The target is the putative pre-16S rRNA nuclease from Levilactobacillus brevis.

Target sequence: MKLMGLDVGSRTVGVAVSDALGWTAQGVEIIRINEDEEQFGLDRVGELIASHDVQGFVVGLPKNMNNSLGPRAEASKRYGDMLTARFNLPVDFEDERLTTVEAERMLVEQADTSRRKRKQVIDKLAAGLILQNYLDRHGKLTREK

Starting binder: SLEEIFMAFSSEEVAELRRHALNQLELIEELAALGSTPGVEELVREYRERAEFFENILIRKAQ

A model of the two together, with the target as the first chain:
Amino acid sequence: MKLMGLDVGSRTVGVAVSDALGWTAQGVEIIRINEDEEQFGLDRVGELIASHDVQGFVVGLPKNMNNSLGPRAEASKRYGDMLTARFNLPVDFEDERLTTVEAERMLVEQADTSRRKRKQVIDKLAAGLILQNYLDRHGKLTREK
Amino acid sequence: SLEEIFMAFSSEEVAELRRHALNQLELIEELAALGSTPGVEELVREYRERAEFFENILIRKAQ
Repeated sequence: MKLMGLDVGSRTVGVAVSDALGWTAQGVEIIRINEDEEQFGLDRVGELIASHDVQGFVVGLPKNMNNSLGPRAEASKRYGDMLTARFNLPVDFEDERLTTVEAERMLVEQADTSRRKRKQVIDKLAAGLILQNYLDRHGKLTREK
Repeated sequence: SLEEIFMAFSSEEVAELRRHALNQLELIEELAALGSTPGVEELVREYRERAEFFENILIRKAQ
């Protein structure tokens, strides 16, 4: 069953896909969106569902700092509701465990010339890491006696 | 064992797993080339190990 992983931001959605056996994930695309204009990129998500034969979603829940239970997690949950409404496929959530990526994002403010390039790579990688963490946990649960 | 699990899949299926690991490794190596940190170096090692694991499975299947 192929899954699509999503890293939902206010201006981008990072997209990853799994293999058919559910063991590996790879980041494949960054979709540009605009939450304020209600442009959520769902048409492009639909194209990627078809081309990759996707059968379900894993949406990252930002567990940033402590004080933000906050707007980004709610936005991600709303995005999941849109996916269910539009595509009628199952949606699950993965608490983000992106410690390495978070550290890299903090370091970006120090590097002038590579900041934009570094951010672009980080954003594409993040969706893949969210989906990979999900697969590692659920693959372990499906590995039975 | 984990190796026994993956030996049960076809070579074509394992090759796709290796390809996915290599695609992610490419992104991580691109990040490292822009300025490597210990955390990024650890991700490079992890994904190299994933890719090598599947490569070794493919080698065993060819014997």

All structures and outcomes here come from computation, not from laboratory measurement.

The first step, F9Y in a binder loop, is predicted to strengthen binding. F9 rests against target L21. Tyrosine keeps that contact and also packs against target W23, forming a hydrogen bond with it. The added hydroxyl may contribute, though contacts shift elsewhere too. The Y9 variant becomes the parent sequence, on which the next mutation is made.

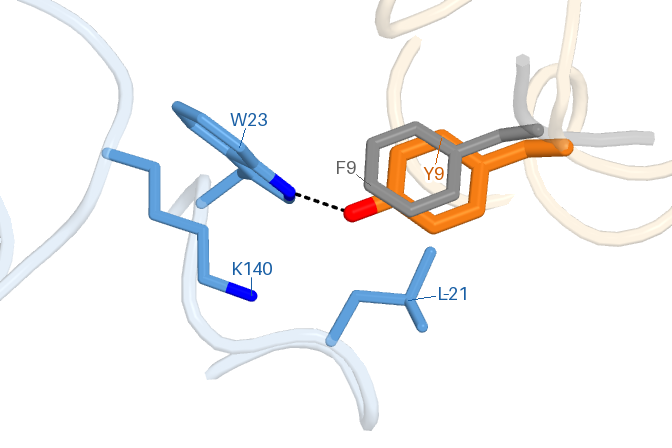
F9Y near target L21, W23 and K140, with the old side chain in gray, the new one in orange and target residues in blue. Only one of the repeated predictions is pictured each time, with dashes for its possible hydrogen bonds; the text counts only contacts that most of the models share.

L31H, in the binder's second helix, is predicted to be deleterious. Leucine lies against target E104 and I122, while histidine hydrogen-bonds to E104 and touches I122 and L125. The new bond may not repay the cost of placing a polar ring among greasy side chains. L31 stays.

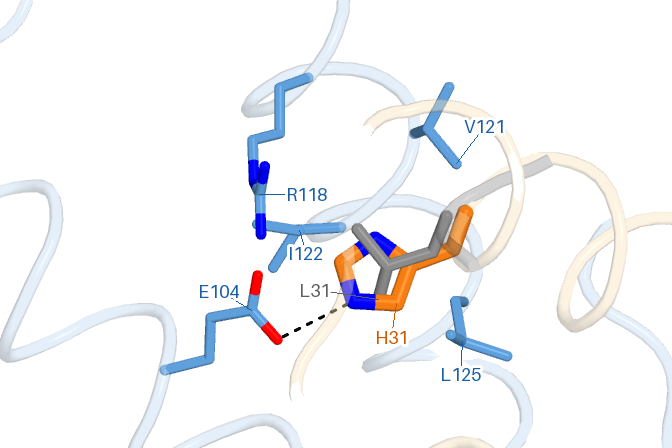
L31H with target E104, R118, V121, I122 and L125.

One turn earlier in that helix, L27Q is predicted to be neutral. Leucine contacts target G27 and K124. Glutamine gives up K124 but stays against G27 and hydrogen-bonds to its backbone, so the loss and the gain may cancel. The parent sequence keeps leucine.

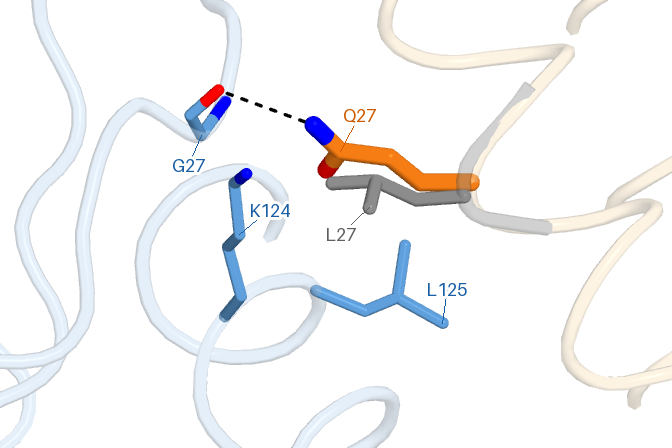
L27Q with target G27, K124 and L125.

The next step, E46M in the binder's third helix, is predicted to weaken binding. Neither side chain makes a lasting contact with the target, so there is no direct explanation. Farther away, binder T37 switches its hydrogen bond from target E104 to R118, and binder G35 loses its backbone bond to R118, which suggests an indirect effect. E46 is retained.

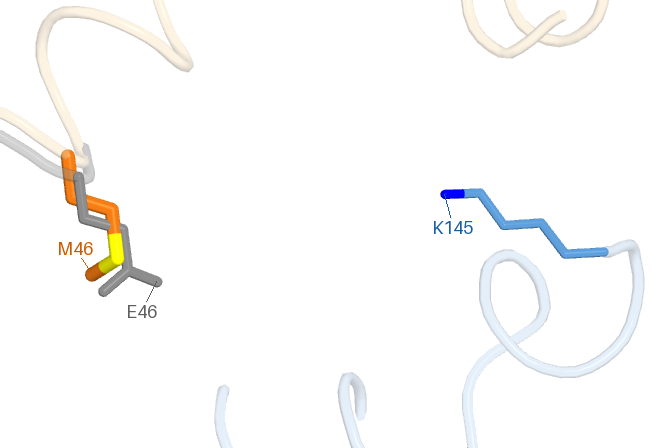
E46M with target K145.

H20N, in the binder's second helix, is predicted to be beneficial. Histidine touches target V17, S18, D19, T24 and Q26, and hydrogen-bonds to Q26. Asparagine has a smaller footprint but hydrogen-bonds to both T24 and Q26. A compact amide, able to donate and accept hydrogen bonds, probably suits these polar strand residues better than the ring does. The parent sequence now carries F9Y/H20N.

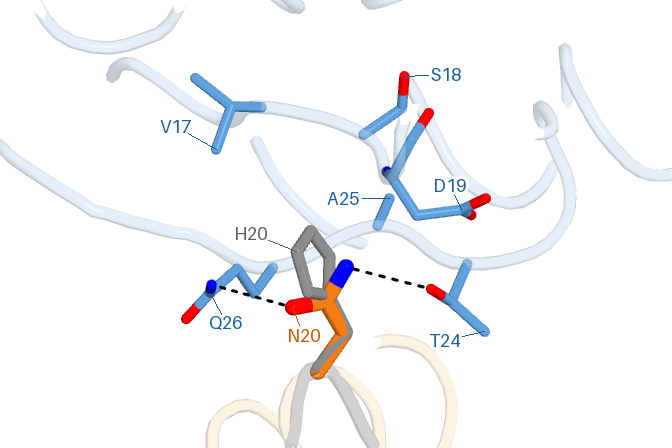
H20N with target V17, S18, D19, T24, A25 and Q26.

In the binder's first helix, F6A is predicted to weaken binding. Phenylalanine packs against target W23, which alanine is too short to reach. Uncovering part of that large aromatic side chain is a likely cost, and the mutation is dropped.

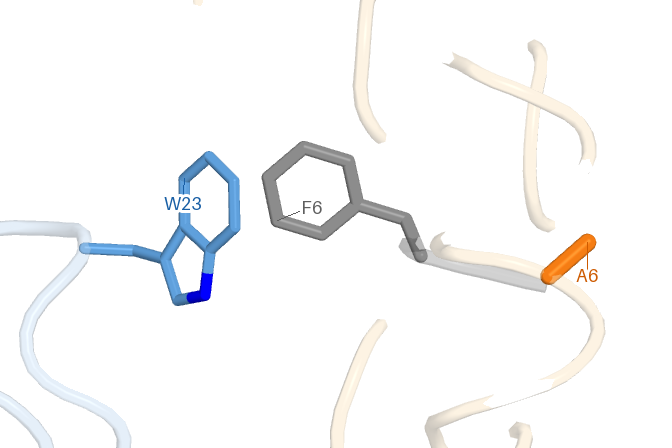
F6A with target W23.

Next door, I5F has no predicted effect on binding. Isoleucine only grazes target W23, whereas phenylalanine settles against it. However, binder Y9 stops packing against the same tryptophan, so one ring may simply be taking over from another. The parent sequence is unchanged.

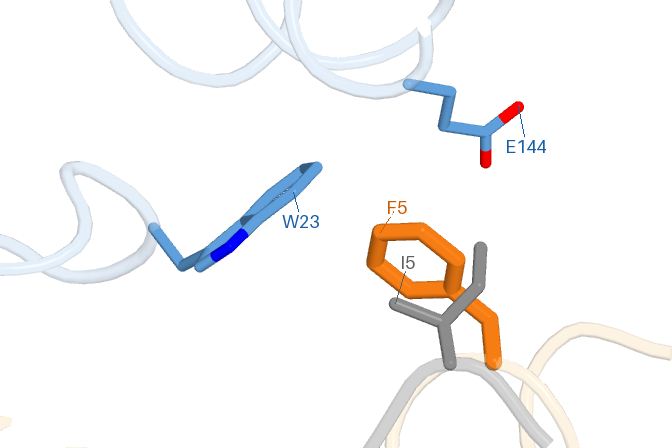
I5F with target W23 and E144.

A15E, in the binder's second helix, is also predicted to be neutral. Neither alanine nor glutamate engages the target, and the other contacts hold steady. The added charge presumably sits in solvent, and it is not carried forward.

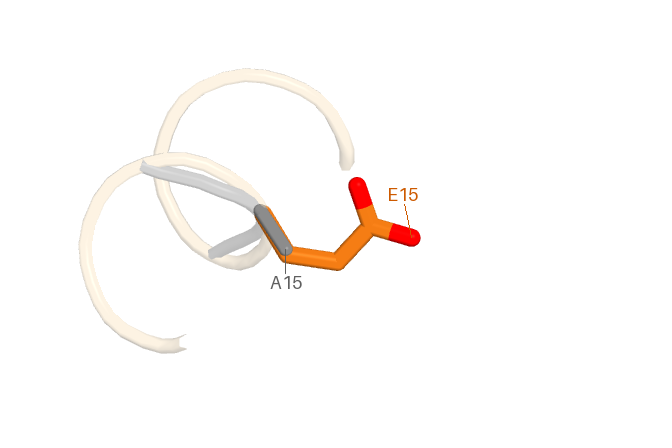
A15E, with no target residue near enough to be drawn.

The prediction for L43V, in the binder's third helix, is weaker binding. Leucine spans target T100 and L129, but the shorter valine reaches only T100. Losing the hydrophobic contact with L129 is a plausible cause, and valine's branching near the backbone also makes it less suited to a helix. L43 remains.

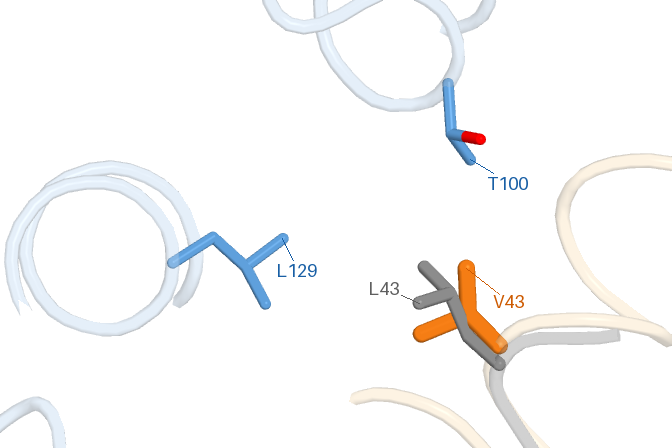
L43V with target T100 and L129.

Two turns along, R50V is predicted to be deleterious. Arginine lies against target Q132 and forms a salt bridge with D136. Valine, short and uncharged, loses both interactions and finds no replacement. Reach and positive charge probably both help here, although this step cannot separate them. The parent sequence keeps R50.

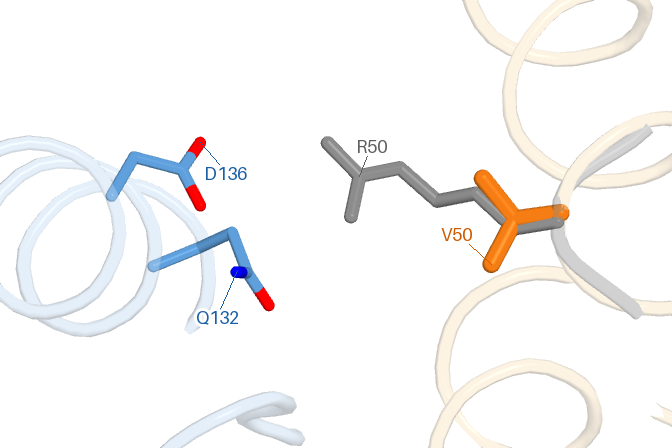
R50V with target Q132 and D136.

Q24M, in the binder's second helix, is predicted to strengthen binding. Glutamine hydrogen-bonds to the backbone of target G27 and L125, and packs against L125. Methionine gives up those bonds and lies against Q26, G128 and L129, while binder N20 picks up a contact with target A25. Glycine has no side chain, so G128 probably leaves a hollow that a flexible, nonpolar chain can fill, apparently outweighing the lost bonds. The parent sequence becomes F9Y/H20N/Q24M.

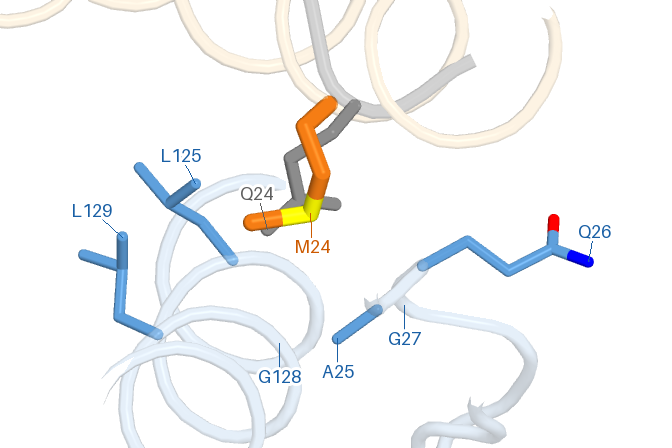
Q24M with target A25, Q26, G27, L125, G128 and L129.

Back in the binder's third helix, Y47Q is predicted to weaken binding. The tyrosine ring covers target L129, whereas glutamine has no stable partner on the target. The exposed leucine seems to call for a broad hydrophobic face, which an amide cannot offer. Y47 is kept.

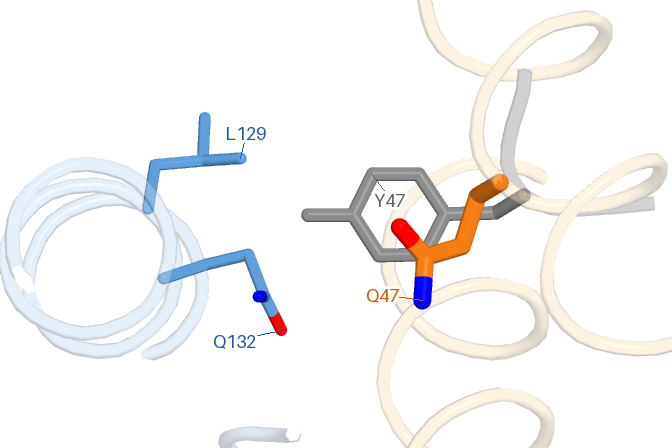
Y47Q with target L129 and Q132.

L43F is predicted to be deleterious. Although larger than leucine, phenylalanine holds neither target T100 nor L129. Nearby, binder V40 loses target E104, and binder T37 moves its hydrogen bond from E104 to R118. The rigid ring may fit poorly and displace its neighbors. Together with L43V, this suggests that the site depends on shape as well as hydrophobicity, and leucine stays.

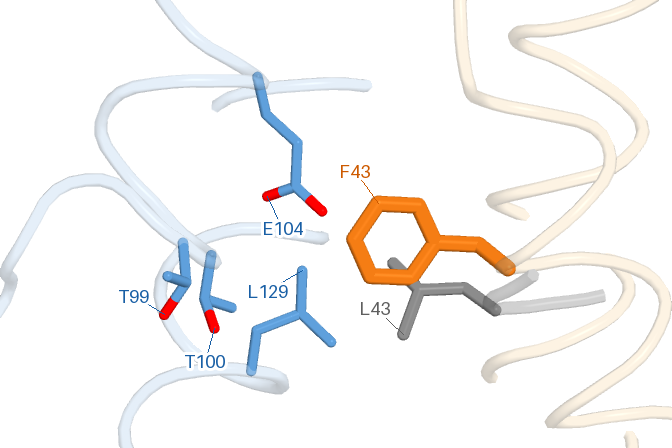
L43F with target T99, T100, E104 and L129.

Returning to the binder loop, Y9L is predicted to be neutral. Leucine keeps the contact with target L21 but loses both the packing and the hydrogen bond with W23. Meanwhile, binder N20 gains a bond to the backbone of target T24. That may compensate, but the result cautions against crediting the earlier F9Y gain to the hydroxyl alone. The parent sequence retains Y9.

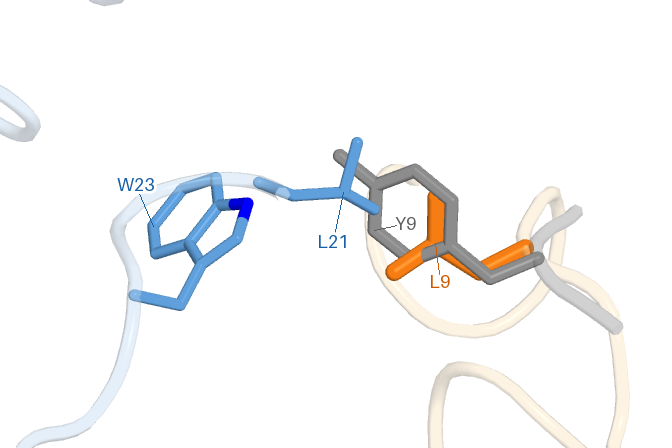
Y9L with target L21 and W23.

With Y47W, predicted binding is essentially unchanged. Tryptophan covers target L129 as tyrosine does and also extends to Q132. Read alongside Y47Q, this suggests that covering L129 is what matters and that extra ring area adds little. Tyrosine is left in place.

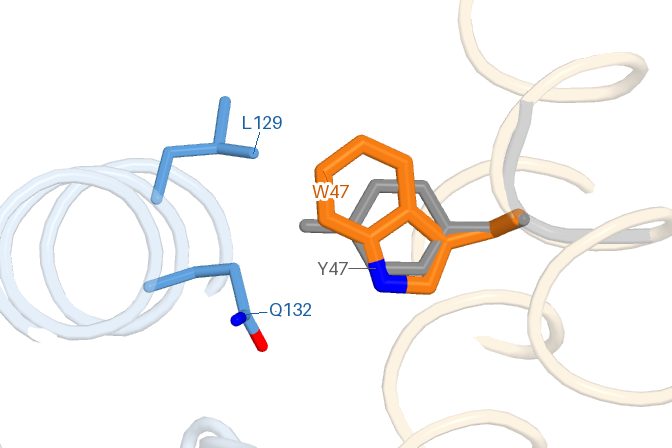
Y47W with target L129 and Q132.

F6W, in the binder's first helix, is predicted to weaken binding. Both rings pack against target W23, so the contacts do not account for the decline. Since alanine is also deleterious here, phenylalanine may be close to the size this space accommodates. F6 is kept.

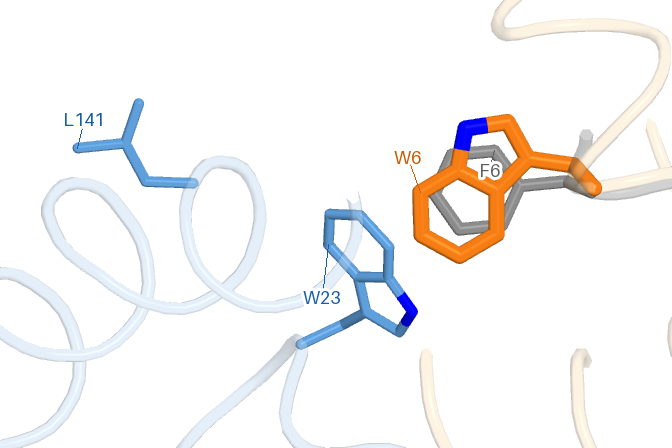
F6W with target W23 and L141.

The best design overall is F9Y/H20N/Q24M. It has a confidently modelled interface and is predicted to bind far better than the starting design.

Final binder: SLEEIFMAYSSEEVAELRRNALNMLELIEELAALGSTPGVEELVREYRERAEFFENILIRKAQ

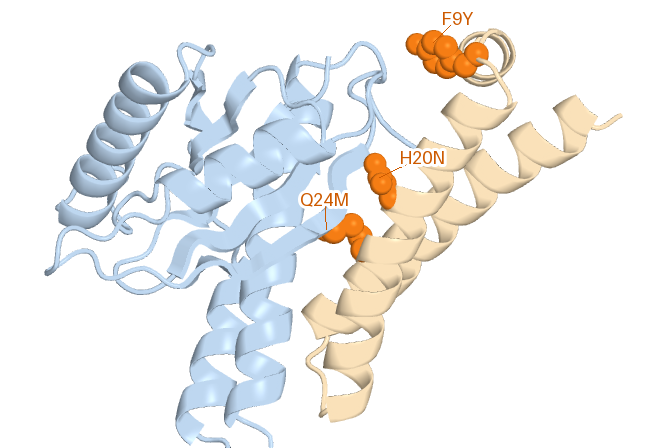
The final complex, with the target in pale blue, the binder in pale orange and the side chains that differ from the start as orange spheres.

The predictions favor a binder that covers the target's hydrophobic patches with well-fitted side chains and meets its polar groups with matching partners. At the target loop bearing L21 and W23, they favor phenylalanine at binder position 6 and tyrosine at 9, where leucine is also tolerated. Against target T24 and Q26, the preference is for a small hydrogen-bonding amide at binder position 20.

Along the target helix running from I122 to L129, nonpolar side chains are mostly preferred. The binder does best with methionine at 24 over target G128 and L129, leucine at 31 against target I122, leucine at 43 between target T100 and L129, and tyrosine or tryptophan at 47 over target L129. Farther along, arginine at binder position 50 supplies a long, positive partner for target D136. Binder positions 5, 15 and 27 accept the substitutions tried, without predicted gain.

The predictions argue against shrinking binder residues 6, 43 or 50, putting bulkier rings at 6 or 43, and replacing 31 or 47 with a polar side chain such as histidine or glutamine. An added hydrogen bond or a broader contact does not guarantee better predicted binding, and even a residue with no direct contact, such as binder E46, is not necessarily free to change.